The target was 6-phosphogluconolactonase from Eubacteriales, possibly a single domain of the enzyme.

Target sequence: MMEYRIYAGTYAGADENGIFRYRMDGNSQILERELALPGISNPSYLALSQNGTMMYAVMEDMEYHGNAGGGVCAIKCRENSLEILNSRGTTGTLPCHVTLDEEAGVIYAANYMSGSLSMFPLMPDGSLGEMSDCRQHKGKGPNTLRQEGPHVHFSGLSPEKDGIWCVDLGLDCILFYGIDVHTMTLSHRPERDIMLPKGTGPRHFVFQPGNAHRMYVVCELSSEVFAVNILKEGCQILQRISSLSSPNDKSSCAAIKCSEDGRFLYVSNRGDDSIAVFRIDPKNGLLHLVQIEKAGGRTPRDILVLKDMLLSANQDSNTITYFYRNEDTGILTRRTGETSCHAPVCLTAVPTA

Starting minibinder sequence: SMTEEETAEESKALIRAVALRPDAPAALREGLAGYIEALEALDLSERSRIYYELLDEIRRTAKASGMERAKQKALERVLQDHFLPVMRPLI

The predicted pose of the binder on its target:
């Protein structure tokens, strides 16, 4: 049975504990808190190295050391402690997502408010180097409240390792950036951009495991999921499907995760406070909605999909709730009990061994 | 409903009115709470501009009065605690 170290990121001030480490063993399958780390303002998104020895966190703030912008932080994850190595300012404001490229030795921060993507080379010890690039997006979308300007929400490495995809909620676009490792700079490749219908407000995506050309995008503003086939130039939108069983104008999508076997897709709905479960058709990659399950808490901002479990981080009820996950059907069954955690908004895990 | 400019000017006036009081952090927190609805009617860019205008107002008031650095930082923290929650519903 698999054991995990699980980290939770939260909304917390620097004078409070903002990141928590838990152990989940194969027998009880509940979270037992091991460590708590203060000193990082609003560490709302986390990225772990593959071996779990390094962690990178955003500081989702408007100011860093007296200047406009947020930050990123490098953390050494030891057996019995978490050590802050250093931090850097992102220049961009309200960074809400961080991406680690271990092979290239780079960190990217998605700056939501400013609509920009910041790039940081890593030092040999895993600490953050100086910011090497910051790409400011321009434009707007039709939603006057939410798309008054660009809003970068996510970045993700191409499975083919030829660049990074950058999600802009404000522009209804997923931009493609090539990486120049000699200069540590980004180069926009607009012929590869994915344009979604106006007003959909894309937030995050996942690639289907084992398929470098199948992307599933969750759209916060429209409460939809798009199945996208990536082409050498451009894309095919194969499907758009609601994440809700019935309309709910108070709902906004948040997380999207795929099961490791590539058979099921999970989307969290804040406001509706539910988790949508889709089966991925093995013949054509189209999604079939098979369940809408209550999250068991308020504002499920992130979810973590494990082999036979799903965890939901419920921001506004200060809880992490647990579900048994049927590996053959994808169906979630709510477990009794919950873990108390202040404003949990990110869950990430590494197997222990 | 209040415009971006009206919200900014009234909030700056609030800062000037309370910043030198012995209870300035509490007074600022209480007064800013009265502007939550006005902020919620504005877009994210408008809220961001107001935040930085108010931060500048705190800094100008602190410089002009010789305010203790710890008190200035306490006021700035009150401002951050007020704005970050109203920014997050749009993320």
């Amino acid at each position: 049975m698999m054991e995990y170290r699980i980290y939770a990121g939260t909304y917390a001030g620097a004078d409070e504990n903002g990141i928590f480490r838990y152990r989940m063993d194969g027998n009880s399958q509940i979270l037992e808190r091991e460590l708590a780390l203060p000193g990082i303002s609003n560490p709302s998104y986390l990225a772990l190295s593959q071996n779990g020895t390094m962690m990178y966190a955003v500081m989702e703030d408007m100011e860093y050391h007296g200047n406009a912008g947020g930050g990123v932080c490098a953390i050494k994850c030891r057996e019995n402690s978490l050590e802050i190595l250093n931090s850097r300012g992102t220049t961009g404001t309200l960074p809400c997502h961080v991406t680690l490229d271990e092979e290239a030795g780079v960190i990217y921060a998605a700056n939501y408010m400013s609509g920009s993507l910041s790039m940081f080379p890593l030092m040999p010890d895993g600490s953050l180097g100086e910011m090497s690039d910051c790409r400011q997006h321009k434009g707007k979308g039709p939603n006057t409240l939410r798309q008054e300007g660009p809003h970068v929400h996510f970045s993700g490495l191409s499975p083919e390792k030829d660049g990074i995809w950058c999600v802009d909620l404000g522009l209804d676009c997923i931009l493609f950036y090539g990486i120049d490792v000699h200069t540590m700079t980004l180069s926009h490749r607009p012929e590869r951009d994915i344009m979604l219908p106006k007003g959909t407000g894309p937030r995050h995506f996942v690639f289907q495991p084992g398929n470098a050309h199948r992307m599933y995008v969750v759209c916060e503003l429209s409460s939809e999921v798009f199945a996208v086939n990536i082409l050498k130039e451009g894309c095919q939108i194969l499907q758009r499907i609601s994440s809700l069983s019935s309309p709910n104008d108070k709902s906004s999508c948040a997380a999207i995760k795929c099961s490791e076997d590539g058979r099921f897709l999970y989307v969290s709905n804040r406001g509706d406070d539910s988790i949508a479960v889709f089966r991925i058709d093995p013949k054509n990659g189209l999604l079939h909605l098979v369940q809408i399950e209550k999250a068991g808490g308020r504002t499920p901002r992130d979810i973590l999909v494990l082999k036979d479990m799903l965890l939901s981080a419920n921001q506004d009820s200060n809880t992490i709730t647990y579900f048994y996950r049927n590996e053959d059907t994808g169906i979630l069954t709510r477990r009794t009990g919950e873990t108390s955690c202040h404003a949990p908004v990110c869950l990430t895990a590494v197997p222990t061994a | 409903s209040m415009t971006e400019e009206e919200t900014a000017e009234e909030s700056k006036a609030l800062i000037r009115a309370v910043a030198l009081r012995p209870d300035a952090p509490a007074a600022l927190r209480e007064g800013l709470a009265g502007y939550i609805e006005a902020l919620e009617a504005l877009d994210l860019s408008e809220r961001s501009r107001i935040y930085y205008e108010l931060l500048d107002e705190i800094r100008r008031t602190a410089k002009a009065s010789g305010m203790e650095r710890a008190k200035q930082k306490a006021l700035e923290r009150v401002l951050q605690d007020h704005f970050l929650p109203v920014m997050r519903p749009l993320i």

All structures and outcomes below were predicted computationally, and none was tested by experiment.

Leu90Val/Ile91Tyr, in the binder's C-terminal loop, was expected to weaken binding greatly relative to the starting design. Leu90 had rested against target Arg146 and formed backbone hydrogen bonds to that residue and Tyr112, whereas Val90 touched only target Arg270. Ile91 had lain against target Leu94 and Tyr112, with its backbone bonded to Arg270 and Arg301. Tyr91 kept those bonds and lost Leu94, but reached target Glu60, Cys96, His153 and Arg203. These additions evidently did not compensate, although the effects of the two mutations could not be separated. The starting design remained the parent.

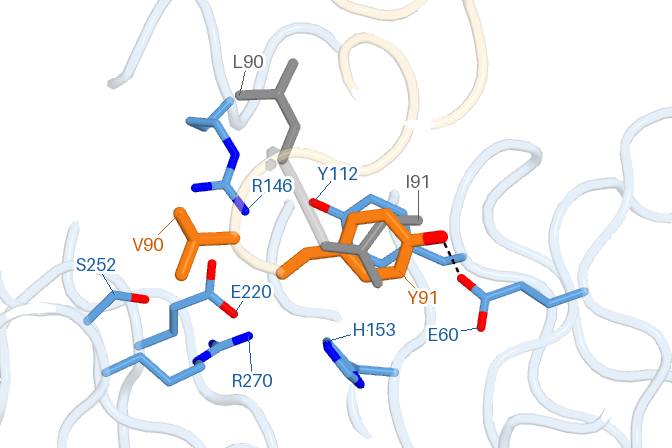
Leu90Val/Ile91Tyr near target Glu60, Tyr112, Arg146, His153 and Arg270, with old side chains in gray, new ones in orange and target residues in blue. These views use one predicted model apiece and draw its polar contacts as dashes; the discussion ignores those that don't recur across predictions.

The Tyr52Gln/Ile91Thr variant was predicted to lose much of its affinity for the target and was discarded. Tyr52, in the binder's third helix, had covered target Met62 and Ala68 and hydrogen-bonded to the Met62 backbone. Gln52 made no lasting contact. The smaller, polar Thr91 stayed beside target Tyr112 and formed hydrogen bonds with His153, Arg203 and Arg301, but gave up Leu94 and Arg270. Both mutations removed nonpolar contact, and either could have been responsible.

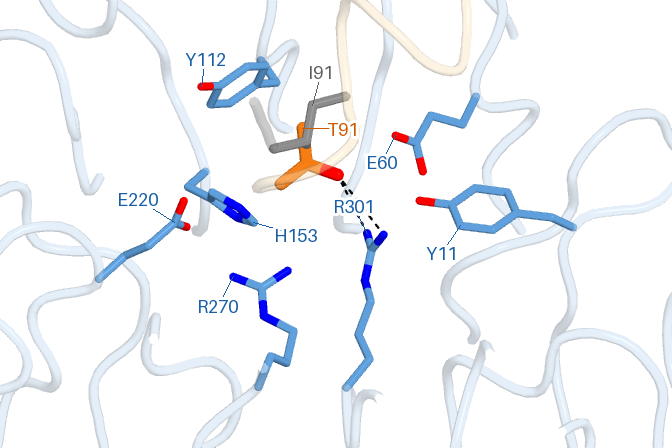
Ile91Thr near target Tyr112, His153, Arg270 and Arg301.

As a result of Leu90Asp, predicted affinity toward the target increased. Asp90 left the leucine's site at target Tyr112 and Arg146 to lie against Arg270, form a salt bridge with Arg301 and hydrogen-bond to Gln315. A carboxylate probably suited this arginine-rich region better than a hydrocarbon side chain. Binder Ile91 lost its contacts with target Tyr112 and Arg270, but binder Leu44 gained a backbone hydrogen bond with target Leu145, and binder Arg77 paired with target Glu16. This design became the parent.

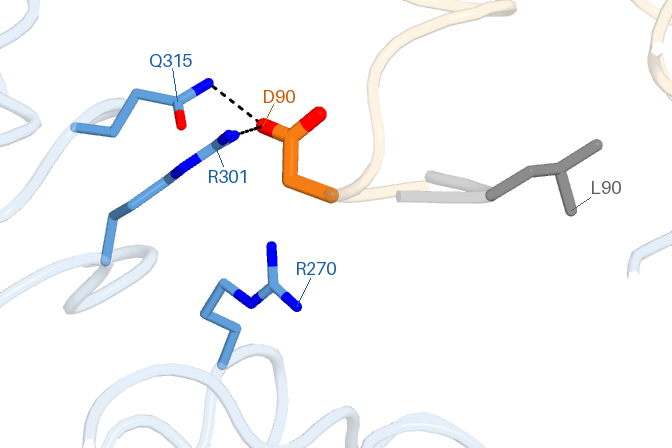
Leu90Asp with target Arg270, Arg301 and Gln315, the old binder overlaid on the new pose.

Once Met87Phe was introduced, the modelled interaction with the target weakened sharply. Met87, in the binder's fourth helix, had contacted target Met62 and Met113, but Phe87 found no stable partner. The binder shifted on the target, and its Asp43 came away from target Leu145 and Glu148. In this sequence, the rigid ring apparently failed to settle where the flexible methionine had fitted. The parent was retained.

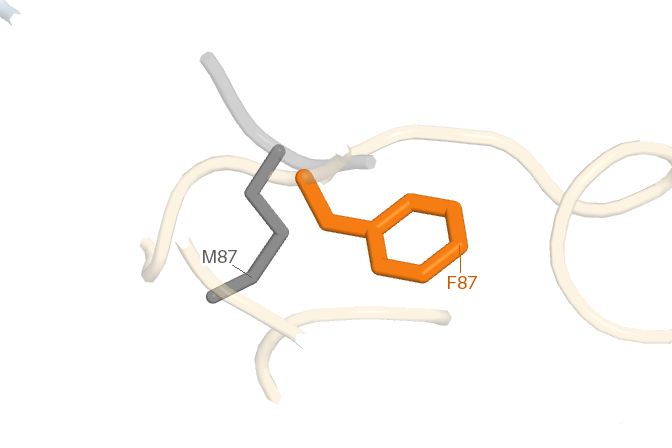
Met87Phe, with the old binder overlaid on the new pose and no target residue near enough to be drawn.

With Glu40Arg/Met87Phe, the binder was predicted to bind more strongly than the parent. Here Phe87 sat against target Met62, Leu94 and Met113, a nonpolar patch well suited to an aromatic ring. Binder Asp90 lost its salt bridge with target Arg301 and returned to Tyr112 and Arg146, while the pairing of binder Arg77 with target Glu16 disappeared. This design differed from the preceding one only by Glu40Arg, so that mutation determined how the phenylalanine fared. The contacts did not explain why, since Glu40, in the second helix, had only grazed target Leu145 and Arg40 had no persistent contact. Both mutations were carried forward.

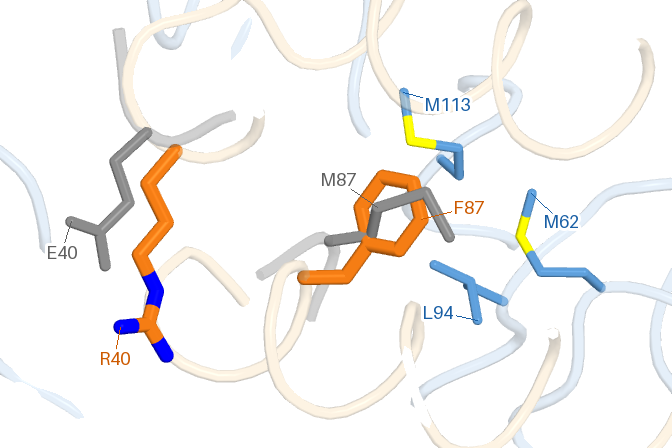
Glu40Arg/Met87Phe, shown with target Met62, Leu94 and Met113.

For Leu44Pro/Tyr51Phe, computed affinity was far lower than for the parent. Leu44, at the start of the binder's third helix, had nestled among target Tyr112, Met113 and His151. Pro44 touched only target Glu148, the binder moved, and its Asp43 lost contact with target Leu145 and Glu148. Phe51 preserved the contact that Tyr51 had made with target Met62. Suspicion therefore fell on the proline, although this design did not isolate it. Neither mutation was kept.

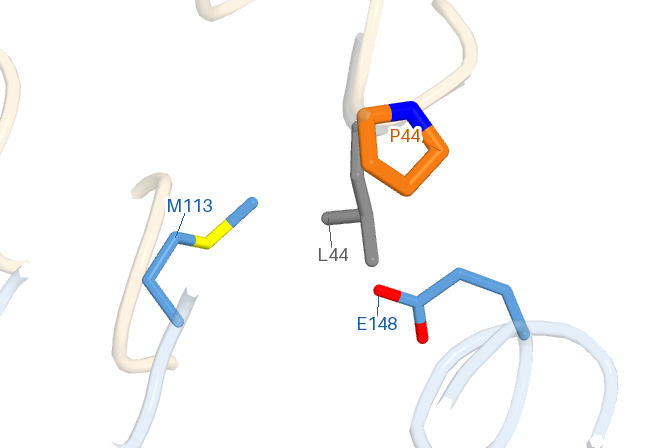
Leu44Pro with target Met113 and Glu148, the old binder overlaid on the new pose.

Arg59Tyr was expected to weaken binding substantially and was not adopted. Arg59, further along the binder's third helix, had formed a salt bridge with target Glu63, and the uncharged Tyr59 made no consistent contact in its place. Binder Gln80 gained a hydrogen bond to target Asp61, but binder Ile91 lost its contacts with target Cys96 and Arg270. The result suggested that a long, positive side chain was valuable beside this acidic target loop.

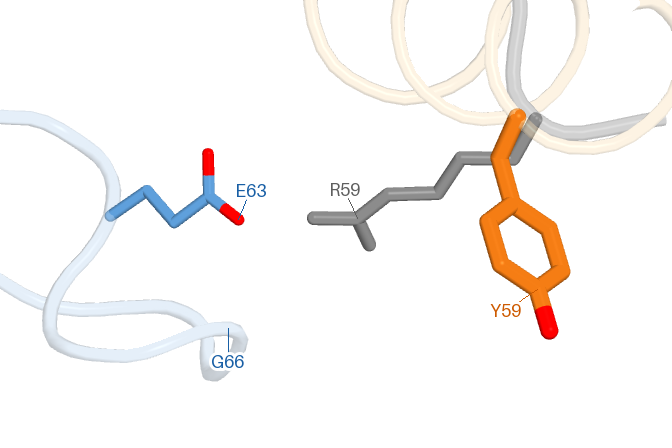
Arg59Tyr near target Glu63 and Gly66.

The Tyr52Asp/Asp90Asn variant was predicted to suffer a large loss of affinity. Asp52, like Gln52 earlier, reproduced none of the tyrosine's contacts with target Met62 and Ala68. Asn90 kept the backbone hydrogen bonds to target Tyr112 and Arg146, but its neutral amide could not maintain the salt bridge that Asp90 made with Arg146 in the parent. Binder Ser48 also parted from target Met113. Because an aromatic contact and a charge pair were removed together, their separate costs were unknown. The parent was unchanged.

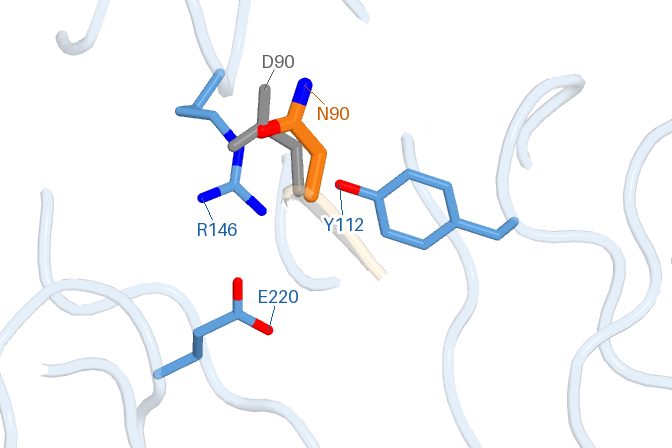
Asp90Asn near target Tyr112, Arg146 and Glu220.

As a result of Leu44Pro alone, predicted affinity fell steeply. Pro44 again exchanged the leucine's site among target Tyr112, Met113 and His151 for a contact with Glu148. The binder shifted and its Asp43 disengaged, and a new salt bridge between binder Arg88 and target Glu60 did not make up the difference. The proline was thus sufficient for a large loss without Tyr51Phe, probably because its short ring could not reach into the site and its backbone could not donate a hydrogen bond. It was rejected.

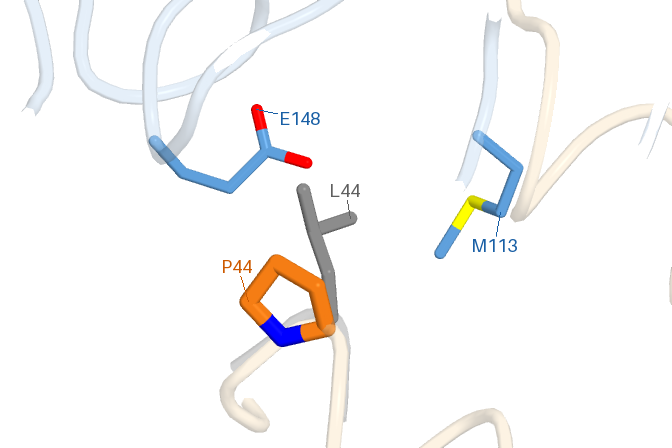
Leu44Pro as a single mutation beside target Met113 and Glu148, with the old binder overlaid on the new pose.

Once Ala24Gly was introduced, the modelled interaction strengthened. Position 24, in the binder's second helix, had no sustained contact with the target as either residue. The differences appeared in the fourth helix, where Gln80 gained hydrogen bonds to target Ser41 and Asp61, and Leu84 met target Met62 as Phe87 left it. Glycine may have allowed a small adjustment of the helices, but no direct contact accounted for the gain. This design became the parent.

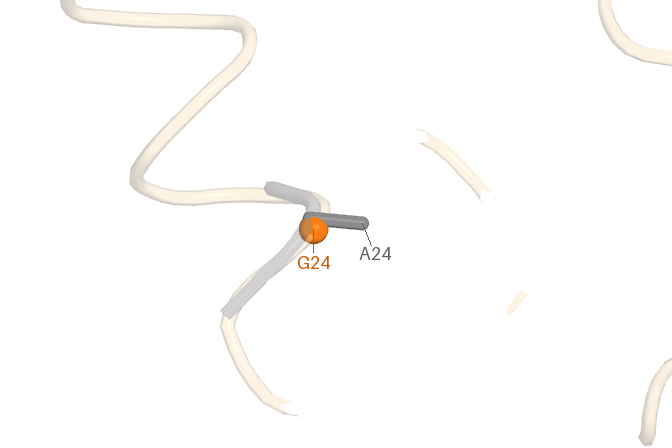
Ala24Gly, with no target residue near enough to be drawn.

With Leu44Tyr, the binder was predicted to bind much less strongly. Tyr44 contacted the same target residues as the leucine, namely Tyr112, Met113, Arg146 and His151, but the backbone hydrogen bond to Leu145 was lost. Binder Gln80 also released target Ser41, and binder Ile91 left target Cys96. Together with the proline result, this suggested that position 44 needed a side chain long enough to fill the site yet compact enough to let the two backbones meet. Leucine was retained.

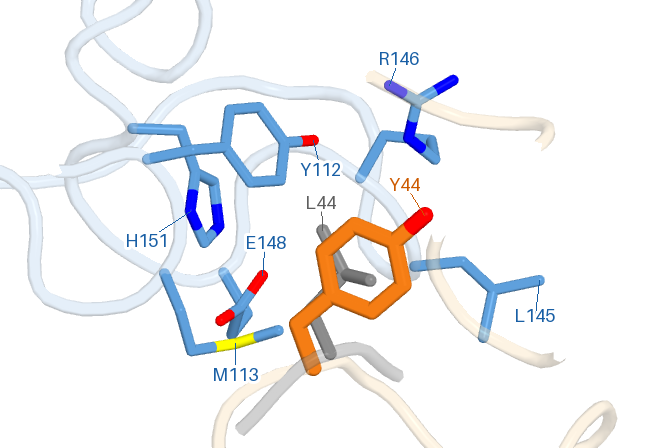
Leu44Tyr among target Tyr112, Met113, Leu145, Arg146 and His151.

For Ile91His, computed affinity was lower than for the parent. His91 kept the isoleucine's contacts with target Cys96 and Tyr112 and added hydrogen bonds to Glu60 and His153, but its backbone no longer bonded to Arg301. Further away, binder Leu44 lost target Met113, Leu145 and Arg146. As in the design containing Tyr91, additional polar contacts at the terminus brought no net benefit, possibly because accommodating the ring disturbed the rest of the interface. The mutation was dropped.

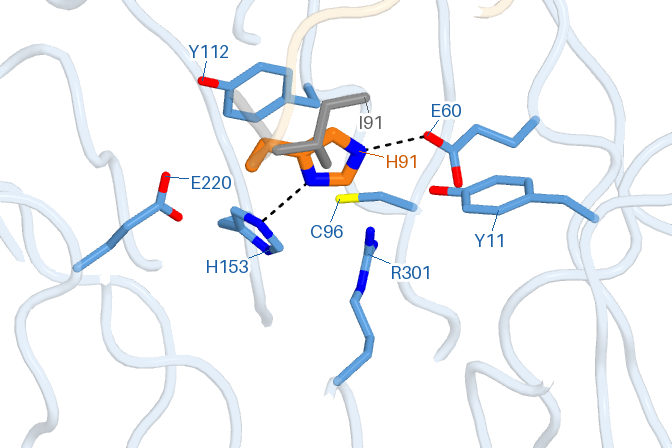
Ile91His near target Glu60, Cys96, Tyr112, His153 and Arg301.

Ile91Val was expected to weaken binding severely. Although valine is only a methylene group smaller, the terminal residue left target Cys96 and Tyr112, lost its backbone bonds to Arg203, Arg270 and Arg301, and merely brushed Lys250 and Ser252. Binder Gln80, Leu84 and Arg88 also lost contacts. With smaller and larger replacements all having fared worse, some alongside other mutations, isoleucine appeared to provide the fit that held the terminus against the target's arginines. It stayed in the parent.

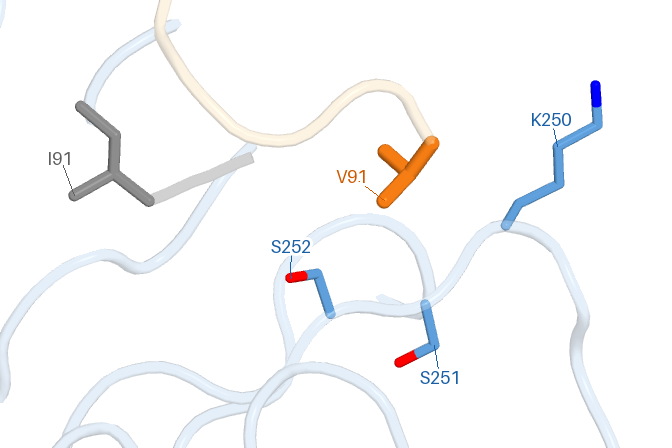
Ile91Val near target Lys250, Ser251 and Ser252, with the old binder overlaid on the new pose.

The Asp90Leu variant, which restored the starting residue, was predicted to lose a great deal of affinity. Leu90 kept the backbone hydrogen bonds to target Tyr112 and Arg146 and still lay against Arg146, but could not form the salt bridge. Binder Leu44 also lost target Leu145 and Arg146. This single mutation supported a preference for negative charge at position 90, consistent with the earlier designs carrying valine or asparagine there. Aspartate was kept.

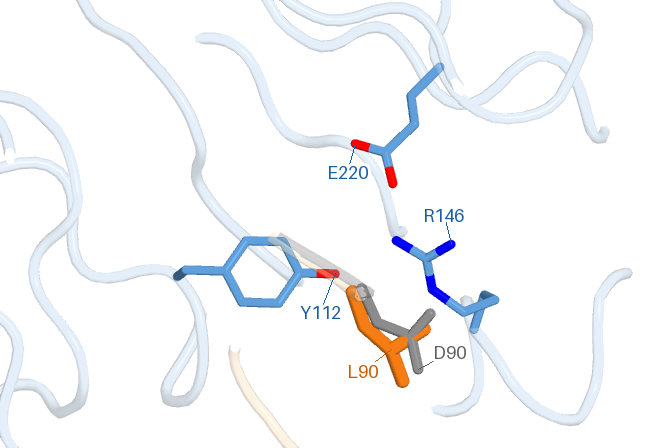
Asp90Leu near target Tyr112, Arg146 and Glu220.

As a result of Asp43Tyr, predicted affinity dropped markedly. Asp43, in the loop before the binder's third helix, had lain against target Leu145 and Glu148 despite sharing the glutamate's charge. Tyr43 removed that potential repulsion but made no enduring contact, and the adjacent binder Leu44 lost target Tyr112, Leu145 and Arg146. Aspartate often caps the beginning of a helix, so it may have helped to position Leu44. The parent was retained.

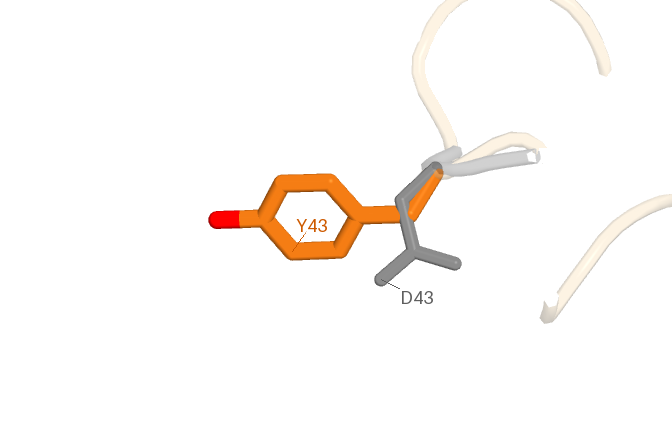
Asp43Tyr, with the old binder overlaid on the new pose and no target residue near enough to be drawn.

Once Gln80Lys/Leu84Phe was introduced into the fourth helix, the modelled interaction weakened greatly. Gln80 had hydrogen-bonded to target Ser41 and Asp61, whereas Lys80 scarcely reached either, despite a charge complementary to Asp61. Leu84 had rested on target Met62, but the bulkier Phe84 only skimmed target Asn42. Binder Leu44 again lost target Leu145 and Arg146. Neither mutation could be blamed individually, and neither was kept.

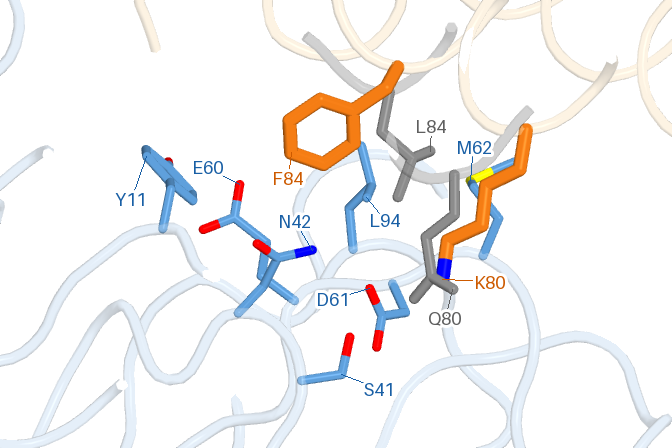
Gln80Lys/Leu84Phe near target Ser41, Asn42, Asp61 and Met62.

The best design overall was Ala24Gly/Glu40Arg/Met87Phe/Leu90Asp. Its interface was modelled with confidence, and it was predicted to bind far better than the starting design.

Final minibinder sequence: SMTEEETAEESKALIRAVALRPDGPAALREGLAGYIEALRALDLSERSRIYYELLDEIRRTAKASGMERAKQKALERVLQDHFLPVFRPDI

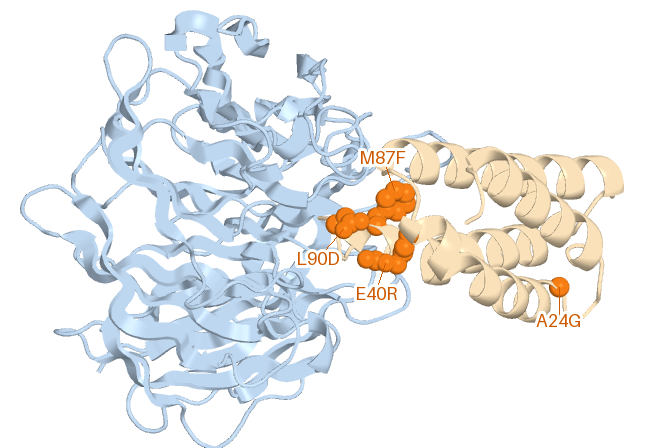
The final complex, with the target in pale blue, the binder in pale orange and the side chains that differ from the start as orange spheres.

Overall, the predictions favored closely fitting nonpolar side chains supported by complementary charges. Binder Leu44 filled the site at target Tyr112, Met113 and His151 while bonding to the Leu145 backbone, and its neighbors Asp43 and Ser45 lay against target Glu148. Binder Ile91 fitted against target Cys96 and Tyr112 and presented its backbone to Arg203, Arg270 and Arg301. A negative residue was preferred at binder position 90, beside target Arg146, and a positive one at position 59, opposite target Glu63. Binder Tyr51, Tyr52 and Leu84 surrounded target Met62, and binder Gln80 bonded to target Ser41 and Asp61, although none of these was mutated alone. Binder Phe87 suited target Leu94 and Met113 only when accompanied by Arg40, which, like Gly24, appeared to act indirectly.

The predictions disfavored proline or tyrosine at binder position 44, tyrosine at 43 or 59, removal of the charge at 90, and every replacement tried for Ile91. Designs with glutamine or aspartate in place of Tyr52 also fared poorly, though each carried a second mutation. New hydrogen bonds or salt bridges did not improve predicted binding when they came at the expense of the fit around Leu44.